# Designing a minibinder against a thioredoxin domain protein

The target is a thioredoxin domain-containing protein from Desulfolutivibrio, and the sequence used here may be a single domain of it.

Target sequence: MAELPRVGDILPAFTLPAPGSAEDRAALGLTDNPAFGLGDVDGQCILFEVIGVYCVECHKQAPIFSRLHARLAKDAMLAGRVKMLAMAAGATEKEVEYLRAKGNYPFVVVNDPDYAAHKILGEPKTPFTMIVTREGKVLFAHLGVIADTASLYREFENMCR

The site combines loop residues of the target (Val53, Tyr54, Cys55, Gly90, Ala91, Thr92 and Tyr115) with helical ones (Val56, His59, Lys94, Glu95, Tyr98 and Lys102). It offers aromatic and aliphatic surface interspersed with charged side chains.

The binder is a 63-residue miniprotein that begins with no reliably predicted position on the target.

Starting binder: DEEEKKKIADALIDQMLAYMVENGVSEKKAKKFLKHIKKRELSIEEYLFAKQMVGMDIKEILQ

A model of the two together, with the target as the first chain:
């Protein structure tokens, strides 16, 4: 896309490298295929965050989304319907492993080697957060840190039930 | 400007290399990692953060 995705857009098709661990693949409902698209994720909605490993603002966002992840896990209505996923633009697998090991990303993080998906998404600065359907429809889009997740939760309740 | 940003980035890369080698990372391995960092064209703020993370968690980031 020449511009960043906006609410109402349909994302172009793209693939991401599948996470290496069986636990991460199971969390998203993925098979053993080495790559996946958003339509392969087993959920009605995907909270999809574009990050950078060394992005200062992303590291501010991460604990906020860690708490959001815990809240979603306890929500009987939304737990299986909203899946959280981050894409670390340009990252190595070791850098993704590092992010997950430090504890602020309790949800799946995949890398985007060579910036392929990042370019397709309009080369957003980070963090860039979307709620998307499996078909790629953008329900929410925000560039920058989301400090108050109440609006995200309302979108989940309204559109991801 | 772009030339000044490049000079600052190169200096931060050199500092990270020196630190990594001083802490037992082979020069070859350190240069390979830093080549990948340089390709990302990070902002100066991001380079400073990367230097901090390498200083804190060198083992976890490389191995």
């Amino acid at each position: 896309m020449a511009e960043l995705p906006r609410v109402g857009d349909i994302l172009p098709a793209f693939t991401l490298p599948a996470p290496g661990s069986a636990e991460d693949r199971a969390a998203l409902g993925l098979t053993d295929n080495p790559a996946f698209g958003l339509g392969d994720v087993d959920g009605q909605c995907i909270l999809f965050e574009v990050i950078g490993v060394y992005c200062v603002e992303c590291h501010k966002q991460a604990p906020i989304f860690s708490r959001l992840h815990a809240r979603l896990a306890k929500d009987a209505m939304l737990a299986g319907r909203v899946k959280m996923l981050a894409m670390a633009a340009g990252a190595t697998e070791k850098e993704v492993e590092y992010l997950r090991a430090k504890g602020n990303y309790p949800f799946v993080v995949v890398n985007d080697p060579d910036y392929a998906a990042h370019k397709i998404l309009g080369e957003p600065k980070t963090p860039f957060t979307m709620i998307v359907t499996r078909e790629g429809k953008v329900l929410f889009a925000h560039l920058g840190v989301i400090a108050d997740t109440a609006s995200l939760y309302r979108e989940f309740e309204n559109m991801c039930r | 400007d772009e030339e000044e940003k490049k000079k600052i980035a190169d200096a931060l890369i050199d500092q990270m290399l020196a630190y990594m080698v001083e802490n037992g990372v082979s020069e070859k391995k350190a240069k390979k990692f830093l080549k990948h960092i340089k390709k990302r064209e990070l902002s100066i703020e991001e380079y400073l953060f990367a230097k901090q993370m390498v200083g804190m968690d060198i083992k976890e980031i490389l191995q």

All structures and outcomes here come from computation, and no affinity has been measured. Each trial makes a change in the template, the best binder so far, and is compared with it. Only a variant that scores above the template replaces it.

## Trial 1: Ile61→Leu

With Ile61→Leu, predicted binding is much stronger. The binder now takes up a well-defined position, with Leu61, in its fourth helix, resting against the target's Tyr98. Leucine and isoleucine are equal in size, but leucine branches farther from the backbone, which generally suits a helix and may fit the aromatic ring better. This variant becomes the template.

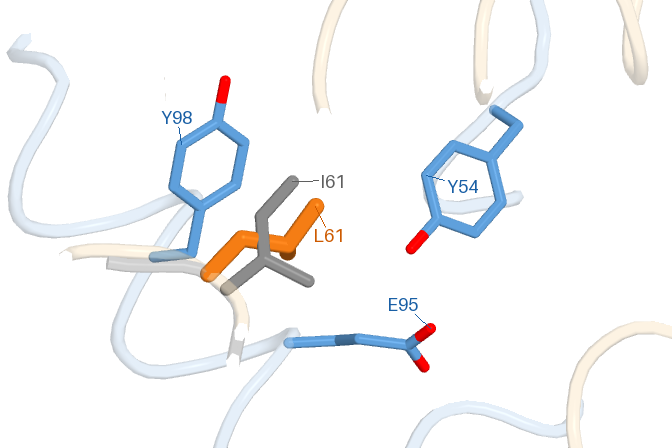
Ile61→Leu near the target's Tyr54, Glu95 and Tyr98, with the old side chain in gray, the new one in orange and target residues in blue. Throughout, dashed lines are the polar contacts of just the one model drawn; the description keeps to bonds found in a majority of the models.

## Trial 2: Glu60→Gly

Glu60→Gly is predicted to be highly damaging. In the template, the neighboring fourth-helix residue Glu60 also lies against the target's Tyr98, and without it the binder has no reliable placement. Glycine offers no side chain to the ring, and its flexibility may also loosen the helix that carries Leu61.

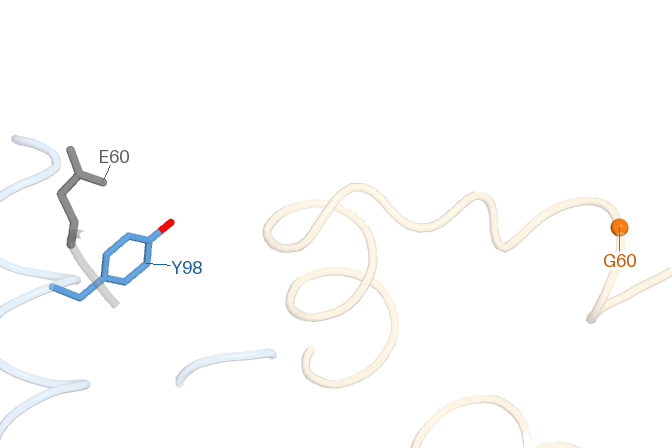
Glu60→Gly laid onto the template's pose, beside the target's Tyr98.

## Trial 3: Glu60→Ala

The Glu60→Ala variant scores below the template, though the loss is smaller than with glycine. Alanine keeps contact with the target's Tyr98. The comparison suggests that a methyl group and good helix propensity supply part of what position 60 needs, while glutamate's length or charge supplies more.

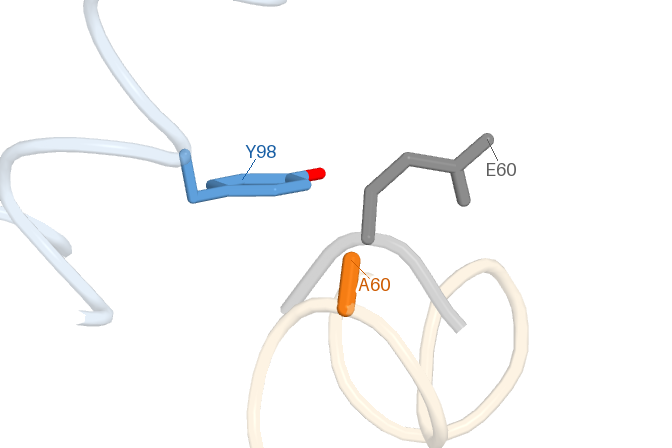
Glu60→Ala beside the target's Tyr98.

## Trial 4: Leu61→Asn

Predicted binding is much weaker after Leu61→Asn. Leucine's contact with the target's Tyr98 gives way to an uncertain placement of the whole binder. Asparagine has a similar branched outline but ends in a polar amide, so the position probably needs a nonpolar surface as well as a suitable shape.

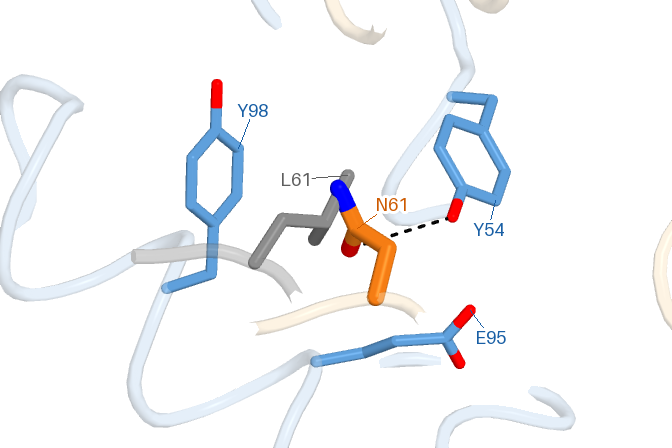
Leu61→Asn near the target's Tyr54, Glu95 and Tyr98.

## Trial 5: Glu46→Phe

Glu46→Phe puts the design far below the template. Glu46, in the binder's third helix, sits against the target's Tyr54, whereas the phenylalanine variant cannot be placed with confidence. An aromatic ring might seem a natural partner for tyrosine, but it may be too bulky here, or the lost carboxylate may matter.

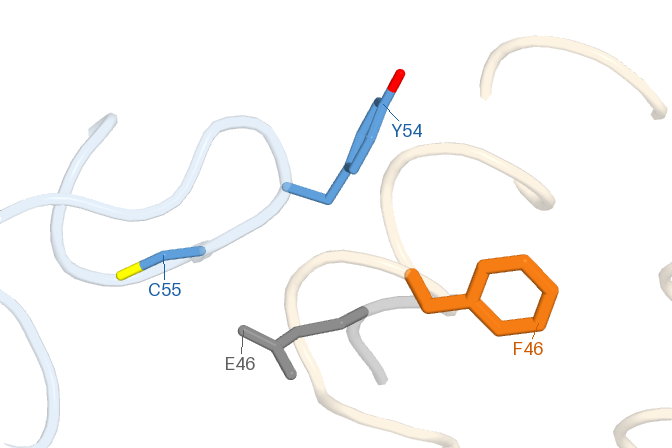
Glu46→Phe laid onto the template's pose, near the target's Tyr54 and Cys55.

## Trial 6: Leu61→Tyr

The change Leu61→Tyr is predicted to be very damaging. Leucine's fit against the target's Tyr98 is lost along with any well-defined pose. Since isoleucine, asparagine and tyrosine all fare much worse, position 61 appears to need leucine's particular combination of moderate size, branching and hydrophobicity.

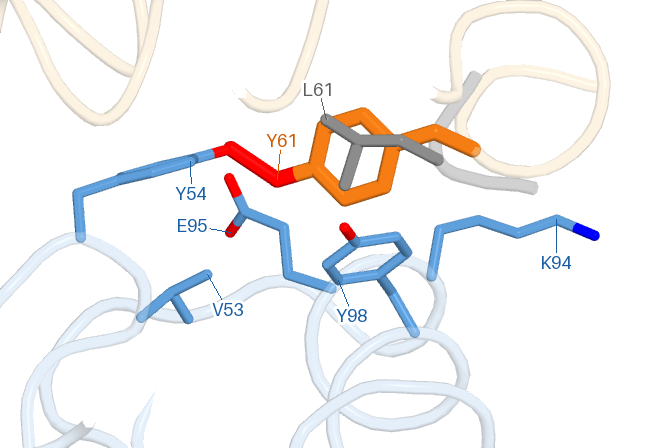
Leu61→Tyr among the target's Val53, Tyr54, Lys94, Glu95 and Tyr98.

## Trial 7: Ile37→Leu

Ile37→Leu is predicted to be advantageous. Position 37, in the binder's second helix, touches the target's Tyr54 both before and after, so no new partner explains the gain. Leucine may meet the ring more snugly or steady the helix. The template now carries Leu37 and Leu61.

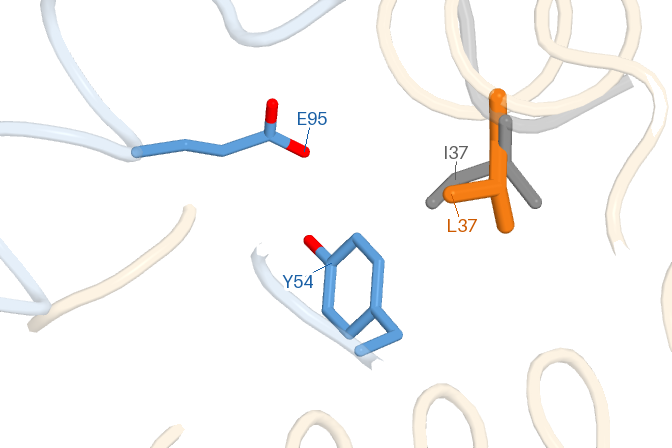
Ile37→Leu near the target's Tyr54 and Glu95.

## Trial 8: Glu60→Gly

In this template, Glu60→Gly makes predicted binding much weaker. The binder keeps a defined position, but glycine only grazes the target's Tyr98, where glutamate makes steady contact. The binder's last residue, Gln63, comes to rest against the target's Lys94, which evidently does not make up for the loss.

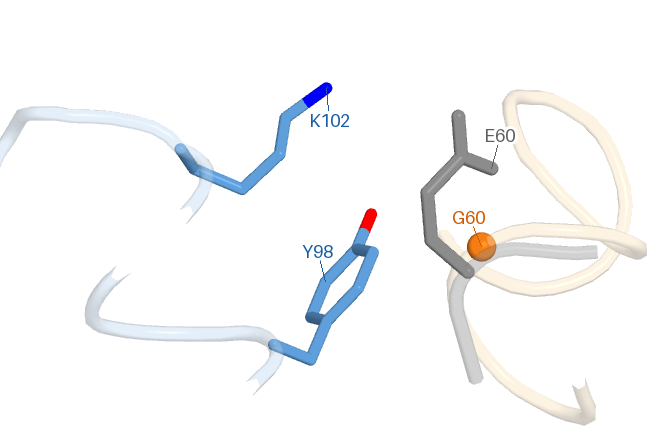
Glu60→Gly near the target's Tyr98 and Lys102.

## Trial 9: Met53→Tyr

With Met53→Tyr, the design scores far below the template. The binder's Met53, in the third helix, reaches both Tyr54 and Tyr98 of the target, and the variant has no dependable pose. A slender, flexible methionine can adapt to both rings, whereas a rigid tyrosine probably crowds them.

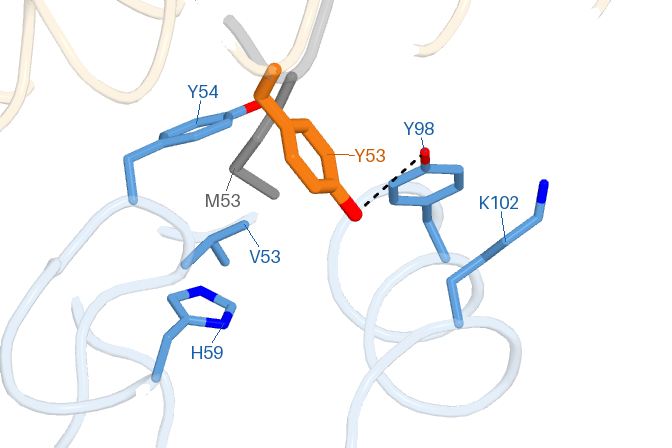
The binder's Met53→Tyr among the target's Val53, Tyr54, His59, Tyr98 and Lys102.

## Trial 10: Glu46→Tyr

Glu46→Tyr is predicted to be severely damaging. As with phenylalanine, replacing the glutamate that lies against the target's Tyr54 leaves the binder's position unresolved. A hydroxyl does not rescue the ring. Both substitutions add bulk and remove charge, so they cannot tell us which matters more.

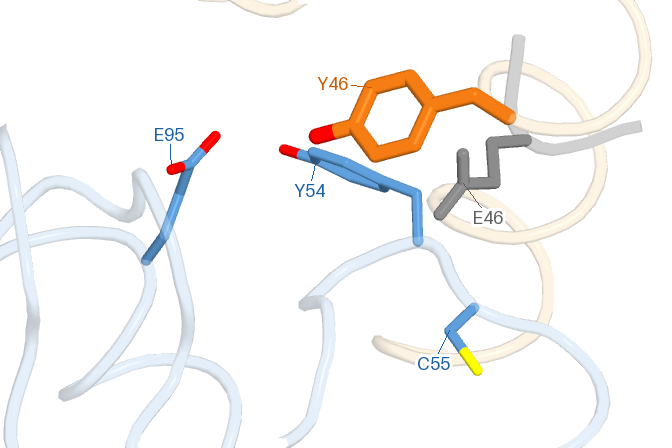
Glu46→Tyr laid onto the template's pose, near the target's Tyr54, Cys55 and Glu95.

## Trial 11: Phe49→Met

Predicted binding is stronger with Phe49→Met. In the binder's third helix, phenylalanine contacts the target's Tyr54, Val56 and His59, while methionine keeps Tyr54 and Val56 but loses steady contact with His59. Touching more residues is therefore not always better, and the flexible chain may simply settle against this surface with less strain. Met49 joins the template.

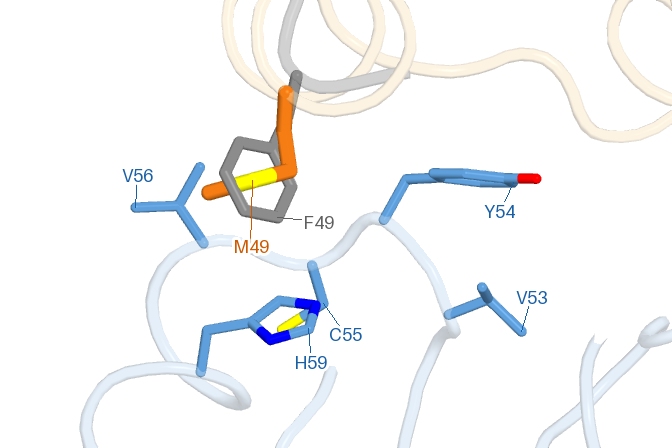
Phe49→Met beside the target's Val53, Tyr54, Cys55, Val56 and His59.

## Trial 12: Glu60→Gly

Made in the Met49 template, Glu60→Gly scores far below it. Glu60 here lies against the target's Tyr98 and Lys102, while glycine merely brushes Lys94 and Tyr98. The binder's Asp57 also loses its hydrogen bond to Tyr98.

Elsewhere, the binder's His36 gains a hydrogen bond to the backbone of the target's Gly90 and a contact with Thr92. The binder seems to shift, with the gains at His36 failing to offset the losses around Tyr98.

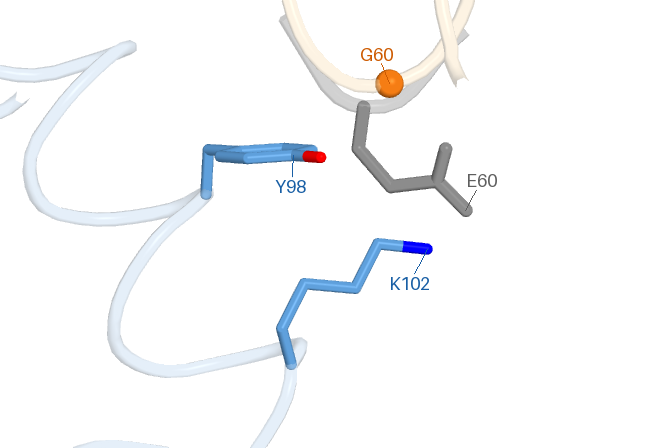
Glu60→Gly near the target's Tyr98 and Lys102.

## Trial 13: Leu62→Val

The Leu62→Val variant scores above the template. Neither side chain at this fourth-helix position makes lasting contact with the target, so the effect is presumably indirect. The binder's His36 gains contact with the target's Thr92, and its Asp57 with the target's Lys102, suggesting that the smaller residue lets the binder seat itself a little differently. Val62 is carried forward.

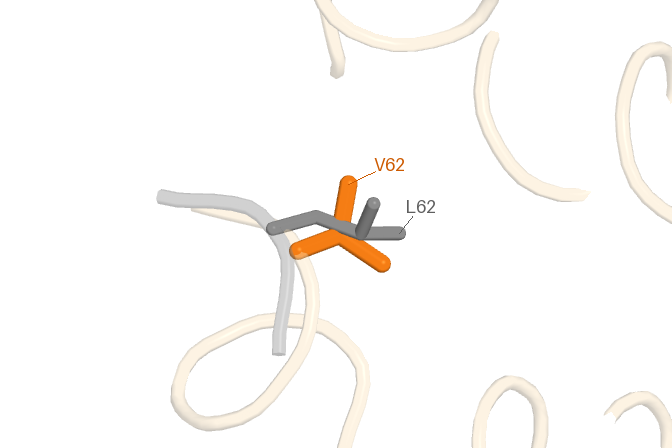
Leu62→Val, with no target residue close enough to be drawn.

## Trial 14: Asp57→Gln

Asp57→Gln leaves predicted binding much weaker. From the loop between the binder's third and fourth helices, Asp57 touches the target's Tyr98 and Lys102, forming a hydrogen bond with the tyrosine and a salt bridge with the lysine. Glutamine retains only nonbonded contact with Tyr98. Being neutral, it cannot form the salt bridge, and its extra length may misplace the amide for hydrogen bonding.

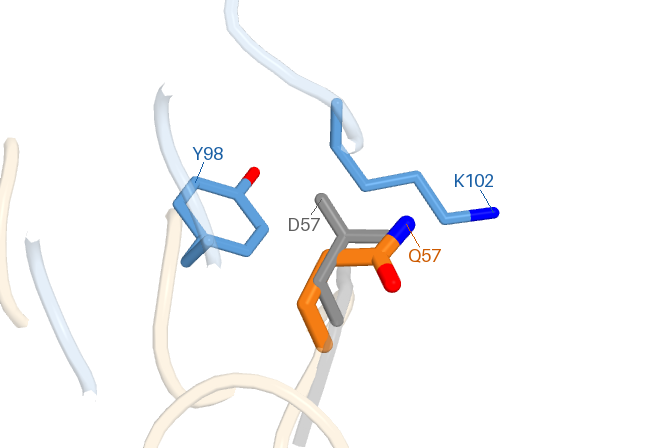
The binder's Asp57→Gln beside the target's Tyr98 and Lys102.

## Trial 15: Leu17→Phe

Leu17→Phe is predicted to be tolerated, scoring about level with the template. Position 17 is in the binder's first helix, and neither residue contacts the target consistently. The larger ring appears to be accommodated without benefit to the interface, so the template keeps leucine.

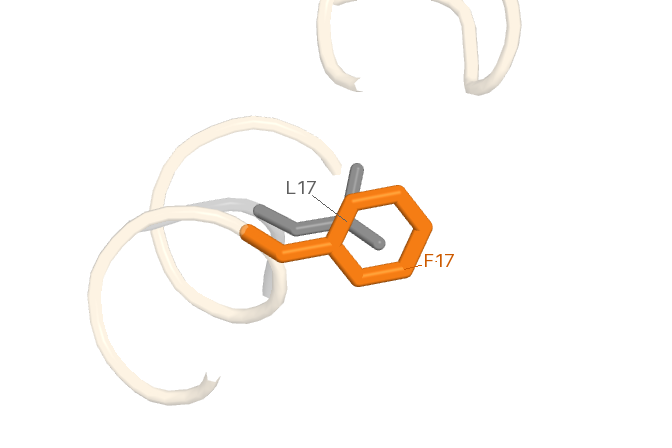
Leu17→Phe, with no target residue near enough to appear.

## Trial 16: His36→Asn

After His36→Asn, predicted binding is essentially unchanged. His36, in the binder's second helix, rests against the target's Thr92, while the smaller asparagine only skims Gly90 and Thr92. Loosening this contact costs little, which suggests that it is peripheral. Histidine stays in the template.

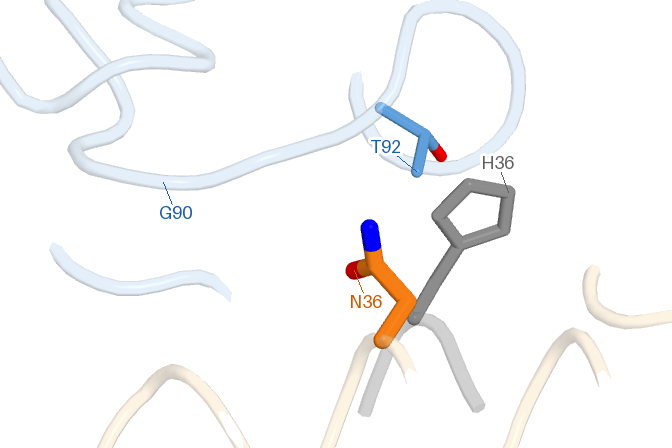
His36→Asn near the target's Gly90 and Thr92.

## Trial 17: Glu45→Arg

The charge reversal Glu45→Arg is predicted to be damaging. Both residues, in the binder's third helix, contact the target's Val56. Arginine adds a salt bridge with the target's Glu57, but also brings its positive charge close to the target's Lys60. That repulsion may outweigh the new pairing, so a salt bridge has to be judged together with the charges around it.

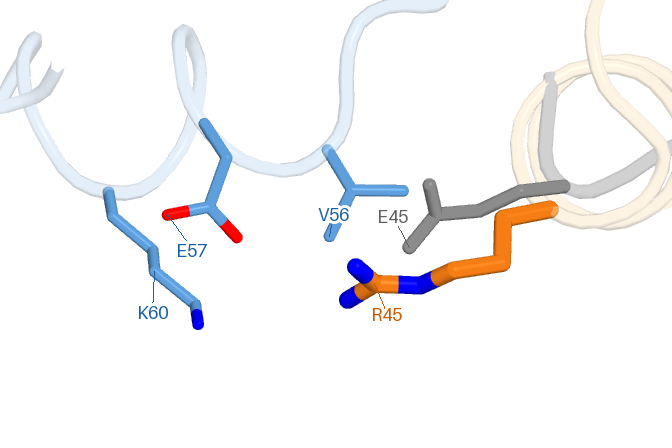
Glu45→Arg near the target's Val56, Glu57 and Lys60.

## Trial 18: Asp57→Tyr

With Asp57→Tyr, the design falls below the template. Tyrosine still lies against the target's Tyr98 and Lys102, but the hydrogen bond and salt bridge are gone, and the binder's Glu60 loses contact with Tyr98. The loss is smaller than with glutamine, perhaps because the ring preserves contact with Lys102. Both results point to the value of aspartate's polar interactions.

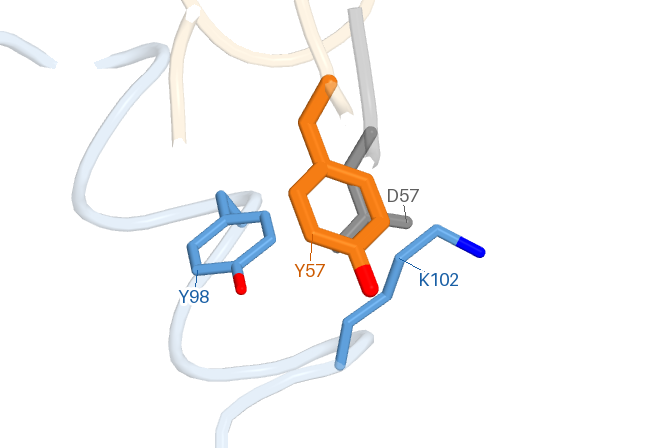
The binder's Asp57→Tyr beside the target's Tyr98 and Lys102.

## What this target wants from a binder

The best design is the template established in trial 13, carrying Ile37→Leu + Phe49→Met + Ile61→Leu + Leu62→Val. Its predicted binding is much stronger than that of the starting binder, and its interface is modelled with confidence.

Final binder: DEEEKKKIADALIDQMLAYMVENGVSEKKAKKFLKHLKKRELSIEEYLMAKQMVGMDIKELVQ

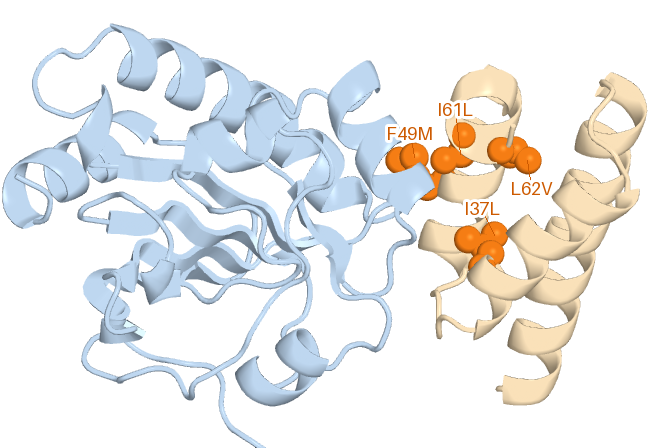
The whole final complex, with the target in pale blue, the binder in pale orange and the side chains that differ from the start as orange spheres.

The predicted interface centers on the target's Tyr54 and Tyr98. The binder's Leu37, Glu46, Met49, Ala50 and Met53 surround Tyr54, while its Met53, Asp57, Glu60 and Leu61 meet Tyr98. In the final model, both methionines also reach the target's His59. The predictions favor nonpolar, nonaromatic side chains at the core of this surface: leucine over isoleucine at 37 and 61, and flexible methionine at 49 and 53.

Around that core, they favor acidic binder residues: Asp57 to bond with the target's Tyr98 and Lys102, Glu60 to lie against the same pair, Glu46 beside Tyr54 and Glu45 beside Val56. The binder's Arg40 forms a salt bridge with the target's Glu95, hydrogen-bonds to the Gly90 backbone and touches Tyr115, although no trial tests its importance. Binder positions 17 and 36 each accept the substitution tried, and valine is preferred to leucine at 62 despite making no steady contact.

The predictions argue against aromatic rings at binder positions 46, 49, 53, 57 and 61, against a polar amide at 57 or 61, and against arginine at 45 near the target's Lys60. They also disfavor shortening Glu60, above all to glycine.